# Interface swaps in a minibinder against transcription elongation factor GreAB

The target is transcription elongation factor GreAB from a Deltaproteobacteria bacterium.

Target sequence: MSLDLKNSLLRQITEHLDGELMALRTVAAAAHDAATHAENRPENKYDTRGLEASYLAGAQEARASQLQATSELIKSITPRPFLNEDAVGLTALVKLSTEDVATWYFILQVAGGYTLHSDHDSLIGTIMSITPQTPLGRAIIGKRVGDEITLRTNKGEKHYELSQLL

Starting binder sequence: MSQEERKEVLDRFKKKVDEFLDKNPDATLREVLKKFNELEKEMREELIEYVDQEEINRQGNKLFAYALEMWLKRQQ

Here is the predicted structure of the unmutated complex.
Amino acid sequence: MSLDLKNSLLRQITEHLDGELMALRTVAAAAHDAATHAENRPENKYDTRGLEASYLAGAQEARASQLQATSELIKSITPRPFLNEDAVGLTALVKLSTEDVATWYFILQVAGGYTLHSDHDSLIGTIMSITPQTPLGRAIIGKRVGDEITLRTNKGEKHYELSQLL
Amino acid sequence: MSQEERKEVLDRFKKKVDEFLDKNPDATLREVLKKFNELEKEMREELIEYVDQEEINRQGNKLFAYALEMWLKRQQ
């Protein structure tokens, strides 16, 4: 069932986000400790140590806050199923096909650009999250199965067919 | 922008962090963070046309964590 799949994909995204947040906090804490360790600094360090610690704390907190907010938004998403006749909206899974390749996209308000994986019977393989804030994501919203999407790039036009919707 | 292209951009900037640290073995944390700010700005300029702001910020977070991790390894 597509809702089970979509909930699994959302869980993968929160796992990615929470892992990134944990990694950021861990390395920032270690860097802060290294920068402020008394045995590694000469007496003429009050300009450097205080500024380094303050700068790192501010930079880390802003980045951590953004990741945490994104993770909380993803956790609050209730996905919905789509029928073949529906227009693409948020939480849709869409298959876009070109002449050479087909790619599955999971349309979300945030957390674009993640590579996700499914062993689910309705979709086996790789899925990329995407948001309507990108040119491609914006072009997908409102489309229906069978529609063509044309995206203008620096290298010319790229043509996709929306071949499946879940 | 393909998923491989996104990864290639981040990997290029990680390499620039490595080059900076190799050329500046005595760099302080402040100097590394200053270089990181320059590199993040450059990376953002490469991504801004293709990738939304929230994803760009997350790419910056990865580079930030990488820069700190590599600096830490050189402190030991």
């Amino acid at each position: 069932m597509s809702l089970d799949l979509k909930n699994s994909l959302l869980r993968q995204i929160t796992e990615h986000l929470d892992g990134e947040l944990m990694a950021l906090r861990t390395v920032a804490a270690a860097a802060h400790d290294a920068a402020t360790h008394a045995e590694n600094r000469p007496e003429n360090k009050y300009d450097t140590r205080g500024l380094e610690a303050s700068y790192l704390a501010g930079a880390q907190e802003a980045r951590a806050s953004q990741l945490q907010a994104t993770s909380e938004l993803i956790k609050s998403i209730t996905p919905r199923p789509f029928l073949n006749e529906d227009a693409v909206g948020l939480t849709a899974l869409v298959k876009l096909s070109t002449e050479d390749v087909a790619t599955w996209y999971f349309i979300l308000q945030v957390a674009g650009g993640y590579t996700l994986h499914s062993d689910h019977d309705s979709l086996i393989g790789t899925i990329m999250s995407i948001t309507p804030q990108t040119p491609l994501g914006r072009a997908i919203i409102g489309k229906r199965v069978g529609d063509e999407i044309t995206l203008r790039t620096n290298k010319g036009e790229k043509h996709y067919e929306l071949s499946q919707l879940l | 922008m393909s998923q491989e292209e996104r990864k290639e951009v981040l990997d290029r900037f990680k390499k620039k962090v490595d080059e900076f640290l190799d050329k500046n073995p005595d760099a302080t944390l402040r100097e590394v963070l200053k270089k990181f700010n320059e590199l993040e700005k450059e990376m953002r300029e490469e991504l801004i046309e293709y990738v939304d702001q929230e994803e760009i910020n997350r790419q910056g977070n990865k580079l930030f964590a990488y820069a700190l991790e590599m600096w830490l390894k050189r402190q030991q």

All structures and outcomes here are computed predictions, and none has been measured in an experiment.

## Variant 1: L33F/F64A

Binder L33, in helix 2, rests against target Y55 and L56, while binder F64, in helix 3, spreads across target L24, L56, A59, Q60 and R63. With both swapped, predicted affinity falls sharply, and the starting design remains the current lead.

F33 keeps only target L56, and A64 just grazes target Q60. Alanine probably leaves too much space unfilled, though the bulkier residue at 33 may share the blame.

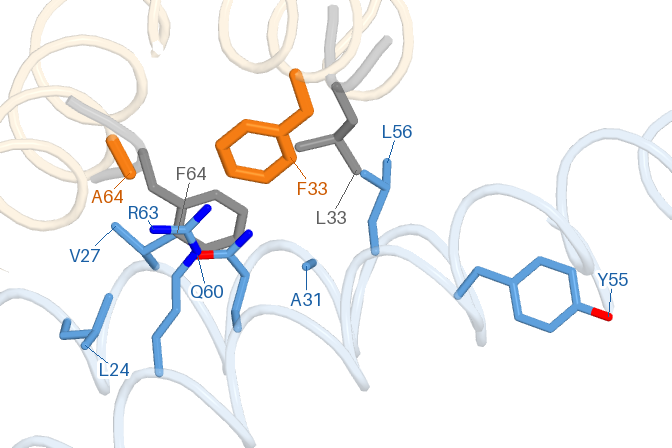
Binder swaps L33F/F64A near target L24, Y55, L56, Q60 and R63, with old side chains in gray, new ones in orange and target residues in blue. In every panel, a dashed line is a polar contact in that particular model; the text goes by what most predictions agree on, which may be fewer bonds.

## Variant 2: N37L/E49D

Binder N37, in helix 2, hydrogen-bonds to target Y55, and binder loop residue E49 brushes target P135. Predicted affinity is essentially unchanged, so neither swap is kept.

L37 gives up the hydrogen bond and only skims target Y55, while D49 stays as peripheral as the glutamate. That bond appears to contribute little.

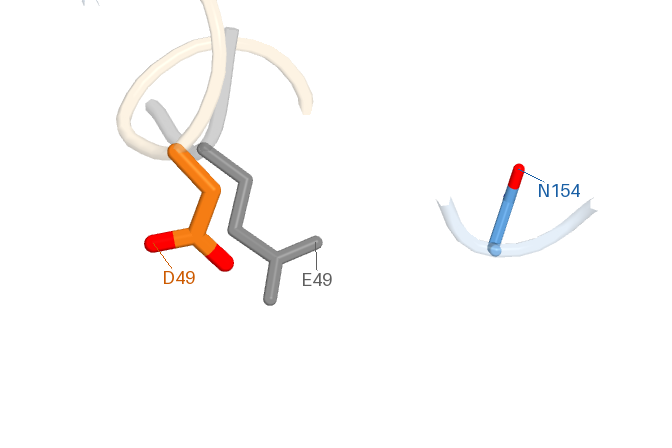
The binder's E49D swap, shown with target N154.

## Variant 3: F64L

Leucine replaces the binder's helix 3 phenylalanine, which covers target L24, L56, A59, Q60 and R63. The swap is predicted to stabilize the complex, and this variant becomes the current lead.

L64 has a smaller footprint, on target L24 and R63. Binder N61 now reaches target L24 and binder K62 meets target E20, although some contacts lapse, including binder E54's hydrogen bond to target T70. Leucine may let the helix settle more comfortably while retaining nonpolar bulk that alanine lacks.

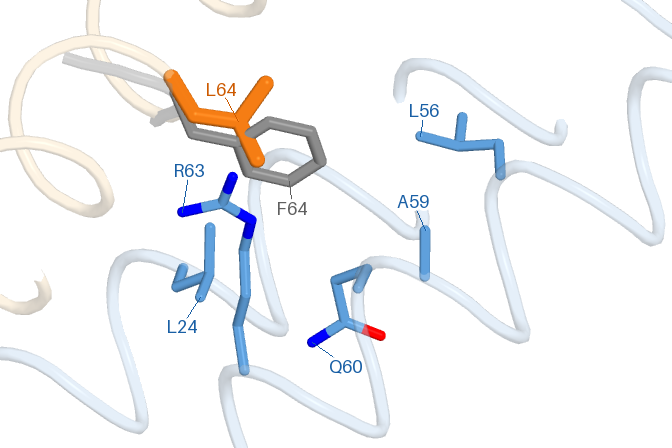
Binder F64L among target L24, L56, A59, Q60 and R63.

## Variant 4: N61D

In helix 3, binder N61 touches target L24 and R63 and hydrogen-bonds to the arginine. Aspartate here is predicted to destabilize the complex severely and is not carried forward.

D61 forms a salt bridge with target R63, but that arginine loses its salt bridge to binder E40 and its packing with binder F36 and L64. The new charge seems to draw R63 away from a more valuable set of partners.

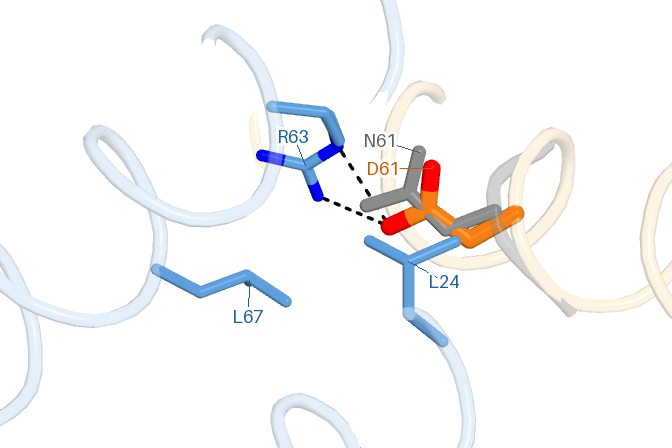
Binder N61D beside target L24, R63 and L67.

## Variant 5: D52N

Binder loop residue D52 hydrogen-bonds to target T131 and lies against target Q133 and T134. With asparagine, predicted affinity holds about level, and the current lead stands.

N52 retains the bond to T131 and adds one to Q133, but no longer rests on T134. Hydrogen bonding may matter more here than negative charge.

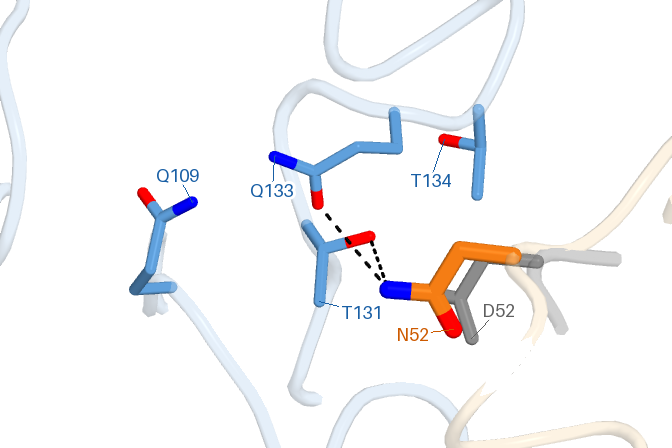
Binder D52N with target Q109, T131, Q133 and T134.

## Variant 6: Y50E

Y50, in the same binder loop, makes only glancing contact with target T134, P135, N154 and K155. Predicted affinity falls when it becomes glutamate, so tyrosine stays.

E50 is similarly loose against the target. Elsewhere, binder Q3 loses its hydrogen bond to the target G113 backbone, and binder K62 loses a salt bridge with target E20. The local contacts do not explain the decline.

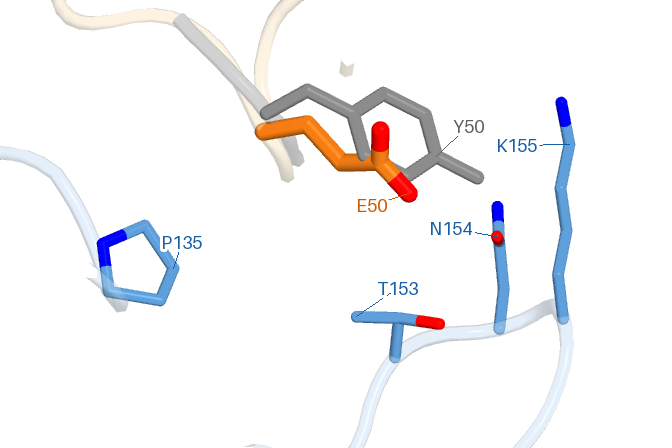
Binder Y50E near target P135, T153, N154 and K155.

## Variant 7: E40L/R58Y

Binder E40, in helix 2, forms a salt bridge with target R63. Binder R58, in helix 3, lies against target L67 and Y114 and hydrogen-bonds to Y114 and the target G112 backbone. The paired swaps are predicted to destabilize the complex greatly and are dropped.

The binder cannot be placed reliably, so its new contacts are unknown. Both swaps remove a charged partner for the target, and either could be responsible.

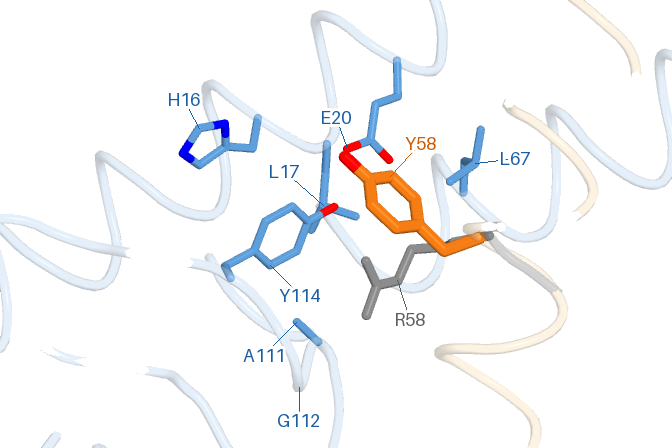
Binder R58Y overlaid on the earlier design's pose, with target E20, L67, G112 and Y114.

## Variant 8: D11E/E54N

Binder D11, in helix 1, has no lasting contact with the target, whereas binder E54, in helix 3, hydrogen-bonds to the backbone of target A111. Predicted affinity falls steeply, leaving the current lead in place.

E11 still finds no steady partner. N54 bonds to target T70 instead of A111, and binder R58 loses its packing on target L67 and its bond to target Y114. The shorter, neutral residue at 54 is the likelier cause, though it is not tested alone.

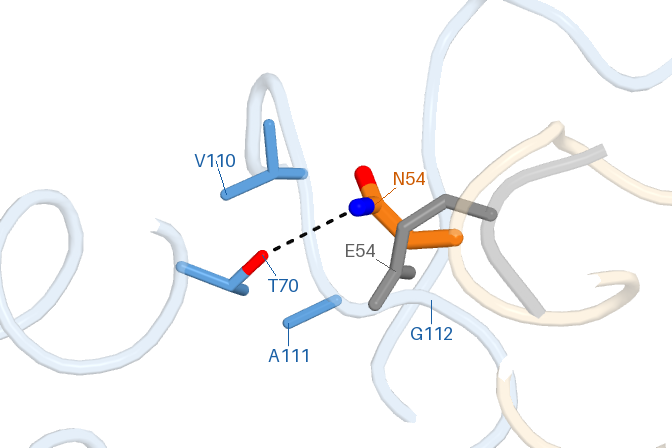
Binder E54N alongside target T70, V110, A111 and G112.

## Variant 9: R58F/L72E

Binder R58 engages target L67, G112 and Y114, and farther along helix 3, L72 covers target A30 and A31. A large fall in predicted affinity follows, and both swaps are discarded.

No trustworthy arrangement of the complex emerges. Phenylalanine cannot supply arginine's side-chain hydrogen bonds, and glutamate is a poor match for an alanine patch, so both may contribute.

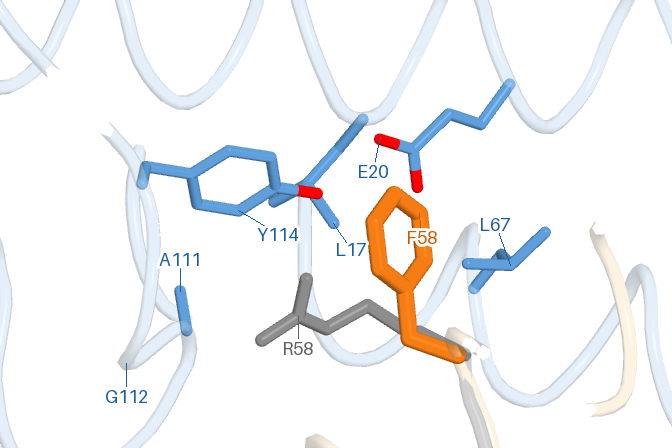
Binder R58F superimposed on the earlier design's pose, near target L17, E20, L67 and Y114.

## Variant 10: R58K

Lysine preserves the charge of binder R58, which contacts target L67 and hydrogen-bonds to target G112 and Y114. The swap is predicted to destabilize the complex strongly, so arginine is retained.

K58 still bonds to the G112 backbone and touches target E20 and Y114, but the Y114 hydrogen bond and L67 packing are gone. Binder K62 also loses its hold on target E20. Charge alone appears insufficient: arginine's flat guanidinium group can donate hydrogen bonds while packing in a way that lysine's amine cannot.

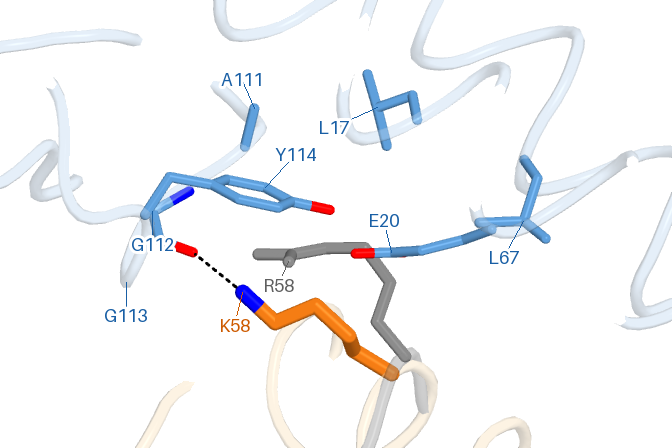
Binder R58K amid target E20, L67, G112 and Y114.

## Variant 11: R30K/R58P

Binder R30, in helix 2, leans on target E52, while binder R58 occupies the site formed by target L67, G112 and Y114. Predicted affinity falls far below that of the current lead, which is kept.

K30 preserves the E52 contact, and P58 meets target G113 and Y114 without hydrogen bonding. The binder shifts, and its Q3 and E54 lose their bonds to the target backbone. Proline, which tends to disrupt helices, is the more plausible culprit.

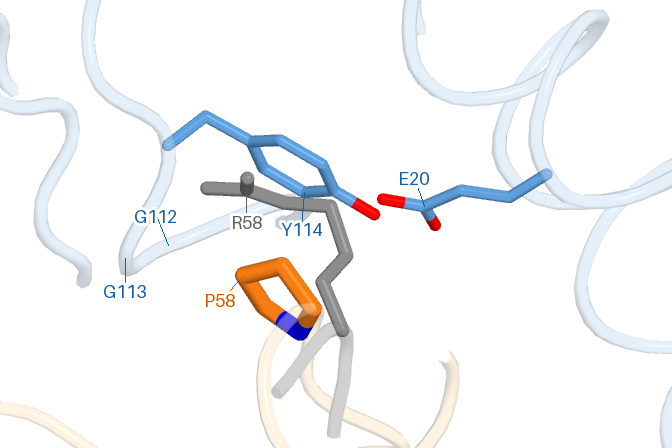
Binder R58P with target E20, G112, G113 and Y114, the old binder overlaid on the new pose.

## Variant 12: E54K

This swap reverses the charge of binder E54, the hydrogen-bond partner of the target A111 backbone. It is predicted to destabilize the complex by a wide margin and is set aside.

The binder's placement is too uncertain to assign contacts. Glutamate can accept a hydrogen bond from a backbone NH and lysine's charged amine cannot, which may account for the loss.

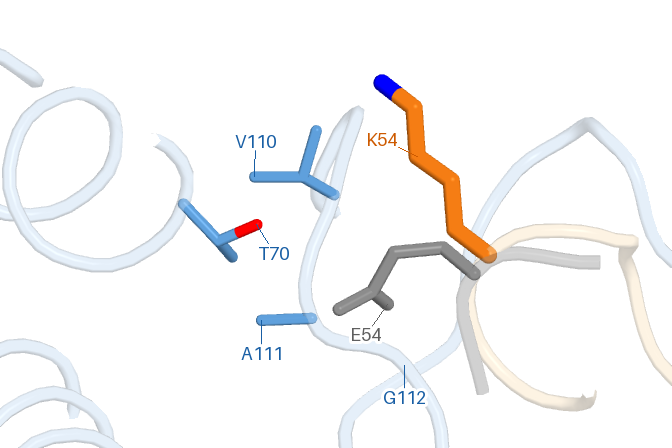
Binder E54K shown with target T70, V110, A111 and G112.

## Variant 13: L29M

Near the start of helix 2, binder L29 nestles against target A31, A35 and L56. Predicted affinity falls with methionine, and leucine remains.

M29 keeps L56 but trades the alanines for target E52, while binder L68 loses touch with target A28. Branched leucine probably fits this shallow nonpolar surface better than a long, flexible chain.

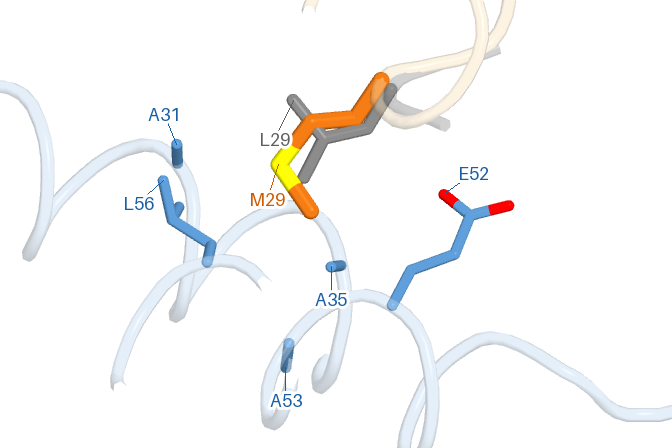
Binder L29M near target A31, A35, E52 and L56.

## Variant 14: R58V/L72I

Both swaps lie in binder helix 3, where R58 holds target L67, G112 and Y114, and L72 sits over target A30 and A31. Together they are predicted to destabilize the complex markedly, and neither is adopted.

I72 maintains both alanine contacts, but V58 scarcely reaches target E20, L67 and Y114. New contacts elsewhere, including a hydrogen bond from binder N57 to target Q66, do not compensate. Loss of the arginine is the likely cause, consistent with R58K.

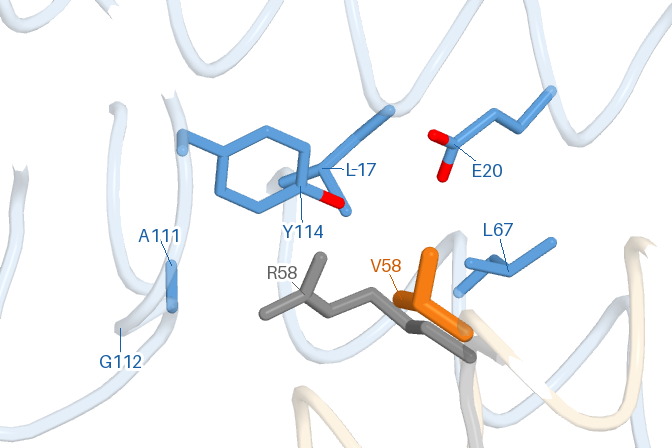
Binder R58V with target E20, L67, G112 and Y114.

## Variant 15: V51I/A65V

Binder loop residue V51 lightly touches target T134, and binder A65, in helix 3, only just reaches target L24 and V27. Predicted affinity rises, making this the current lead, with F64L still in place.

I51 remains marginal, whereas V65 sits against both L24 and V27. Binder E69 also gains contact with target V27, although binder K62 lets go of target E20. Valine's extra methyl groups plausibly fill a nonpolar gap, but the two swaps' contributions cannot be separated.

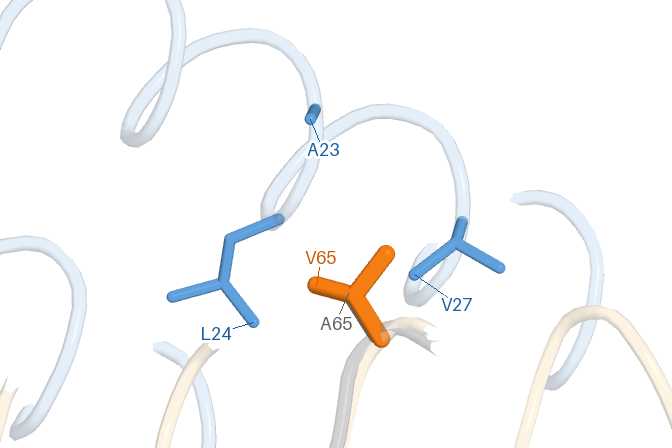
Binder A65V beside target A23, L24 and V27.

## Variant 16: N57Y/L64D

In helix 3 of the current lead, N57 skims target Q66 and R63, and L64 rests on target R63. This pair is predicted to destabilize the complex and is not retained.

Y57 lies against target Q66, while D64 hydrogen-bonds to target Q60 and forms a salt bridge with R63. Meanwhile binder L29 loses target A35 and L56, and binder R30 loses target E52. The cost of partly burying a carboxylate may outweigh its new bonds, though the tyrosine could also play a part.

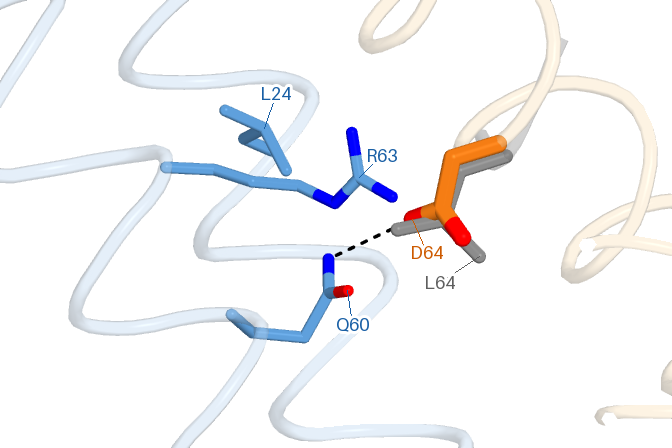
Binder L64D among target L24, Q60 and R63.

## Variant 17: Y50F

This swap removes the hydroxyl from binder loop residue Y50, which grazes target T134, P135 and N154. Predicted affinity stays about the same, and the current lead is unchanged.

F50 still brushes T134 and P135. The hydroxyl seems dispensable, and comparison with Y50E suggests that either the ring or the absence of negative charge matters.

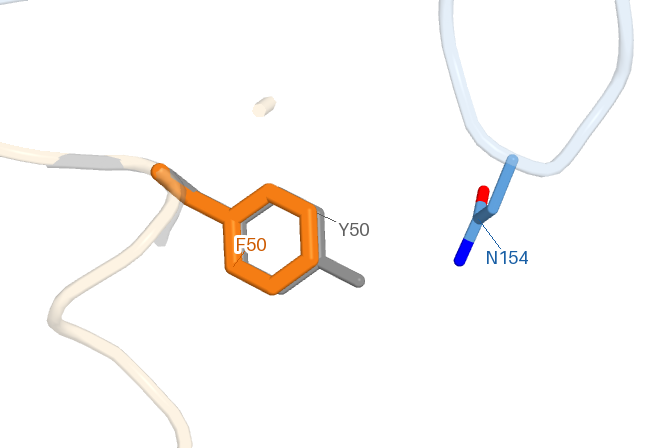
Binder Y50F shown with target N154.

## The resulting design and what the target favors

The best design is variant 15, carrying V51I/F64L/A65V. Its predicted affinity is far above that of the starting binder, and its interface is modelled with confidence.

Final binder sequence: MSQEERKEVLDRFKKKVDEFLDKNPDATLREVLKKFNELEKEMREELIEYIDQEEINRQGNKLLVYALEMWLKRQQ

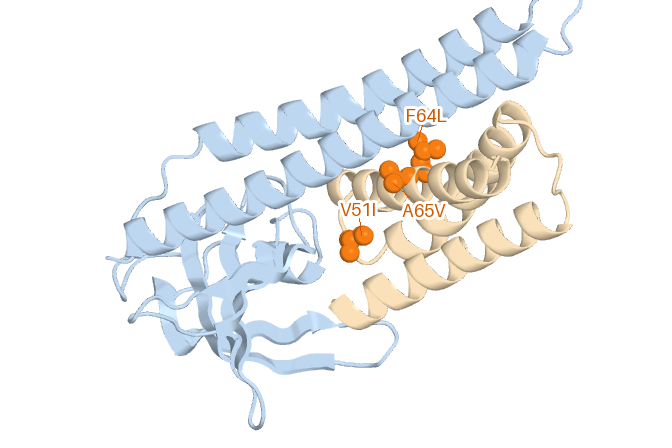
The whole final complex, with the target in pale blue, the binder in pale orange and side chains that differ from the start as orange spheres.

The predictions favor precise polar partners for the target stretch from A111 to Y114. Binder position 58 calls for arginine, which combines packing with hydrogen bonds, and even lysine is a poor substitute. Position 54 favors glutamate reaching the A111 backbone. Target R63 is best served by binder F36, E40, a neutral N61 and L64. Variants with aspartate at 61 or 64 gain a salt bridge yet lose predicted affinity.

Along the target's nonpolar helical surface, the predictions favor medium-sized, branched side chains: leucine at binder positions 29 and 64, and probably valine at 65, which is tested only alongside isoleucine at 51. Binder L68, W71 and L72 extend this cover over target V27, A30, A31 and A34. There is more latitude at binder positions 37, 49 and 52, and either tyrosine or phenylalanine serves at 50. The changes to avoid are replacing binder R58 or E54, adding negative charge at 50 or more of it beside target R63, putting methionine at 29, and probably trimming position 64 to alanine.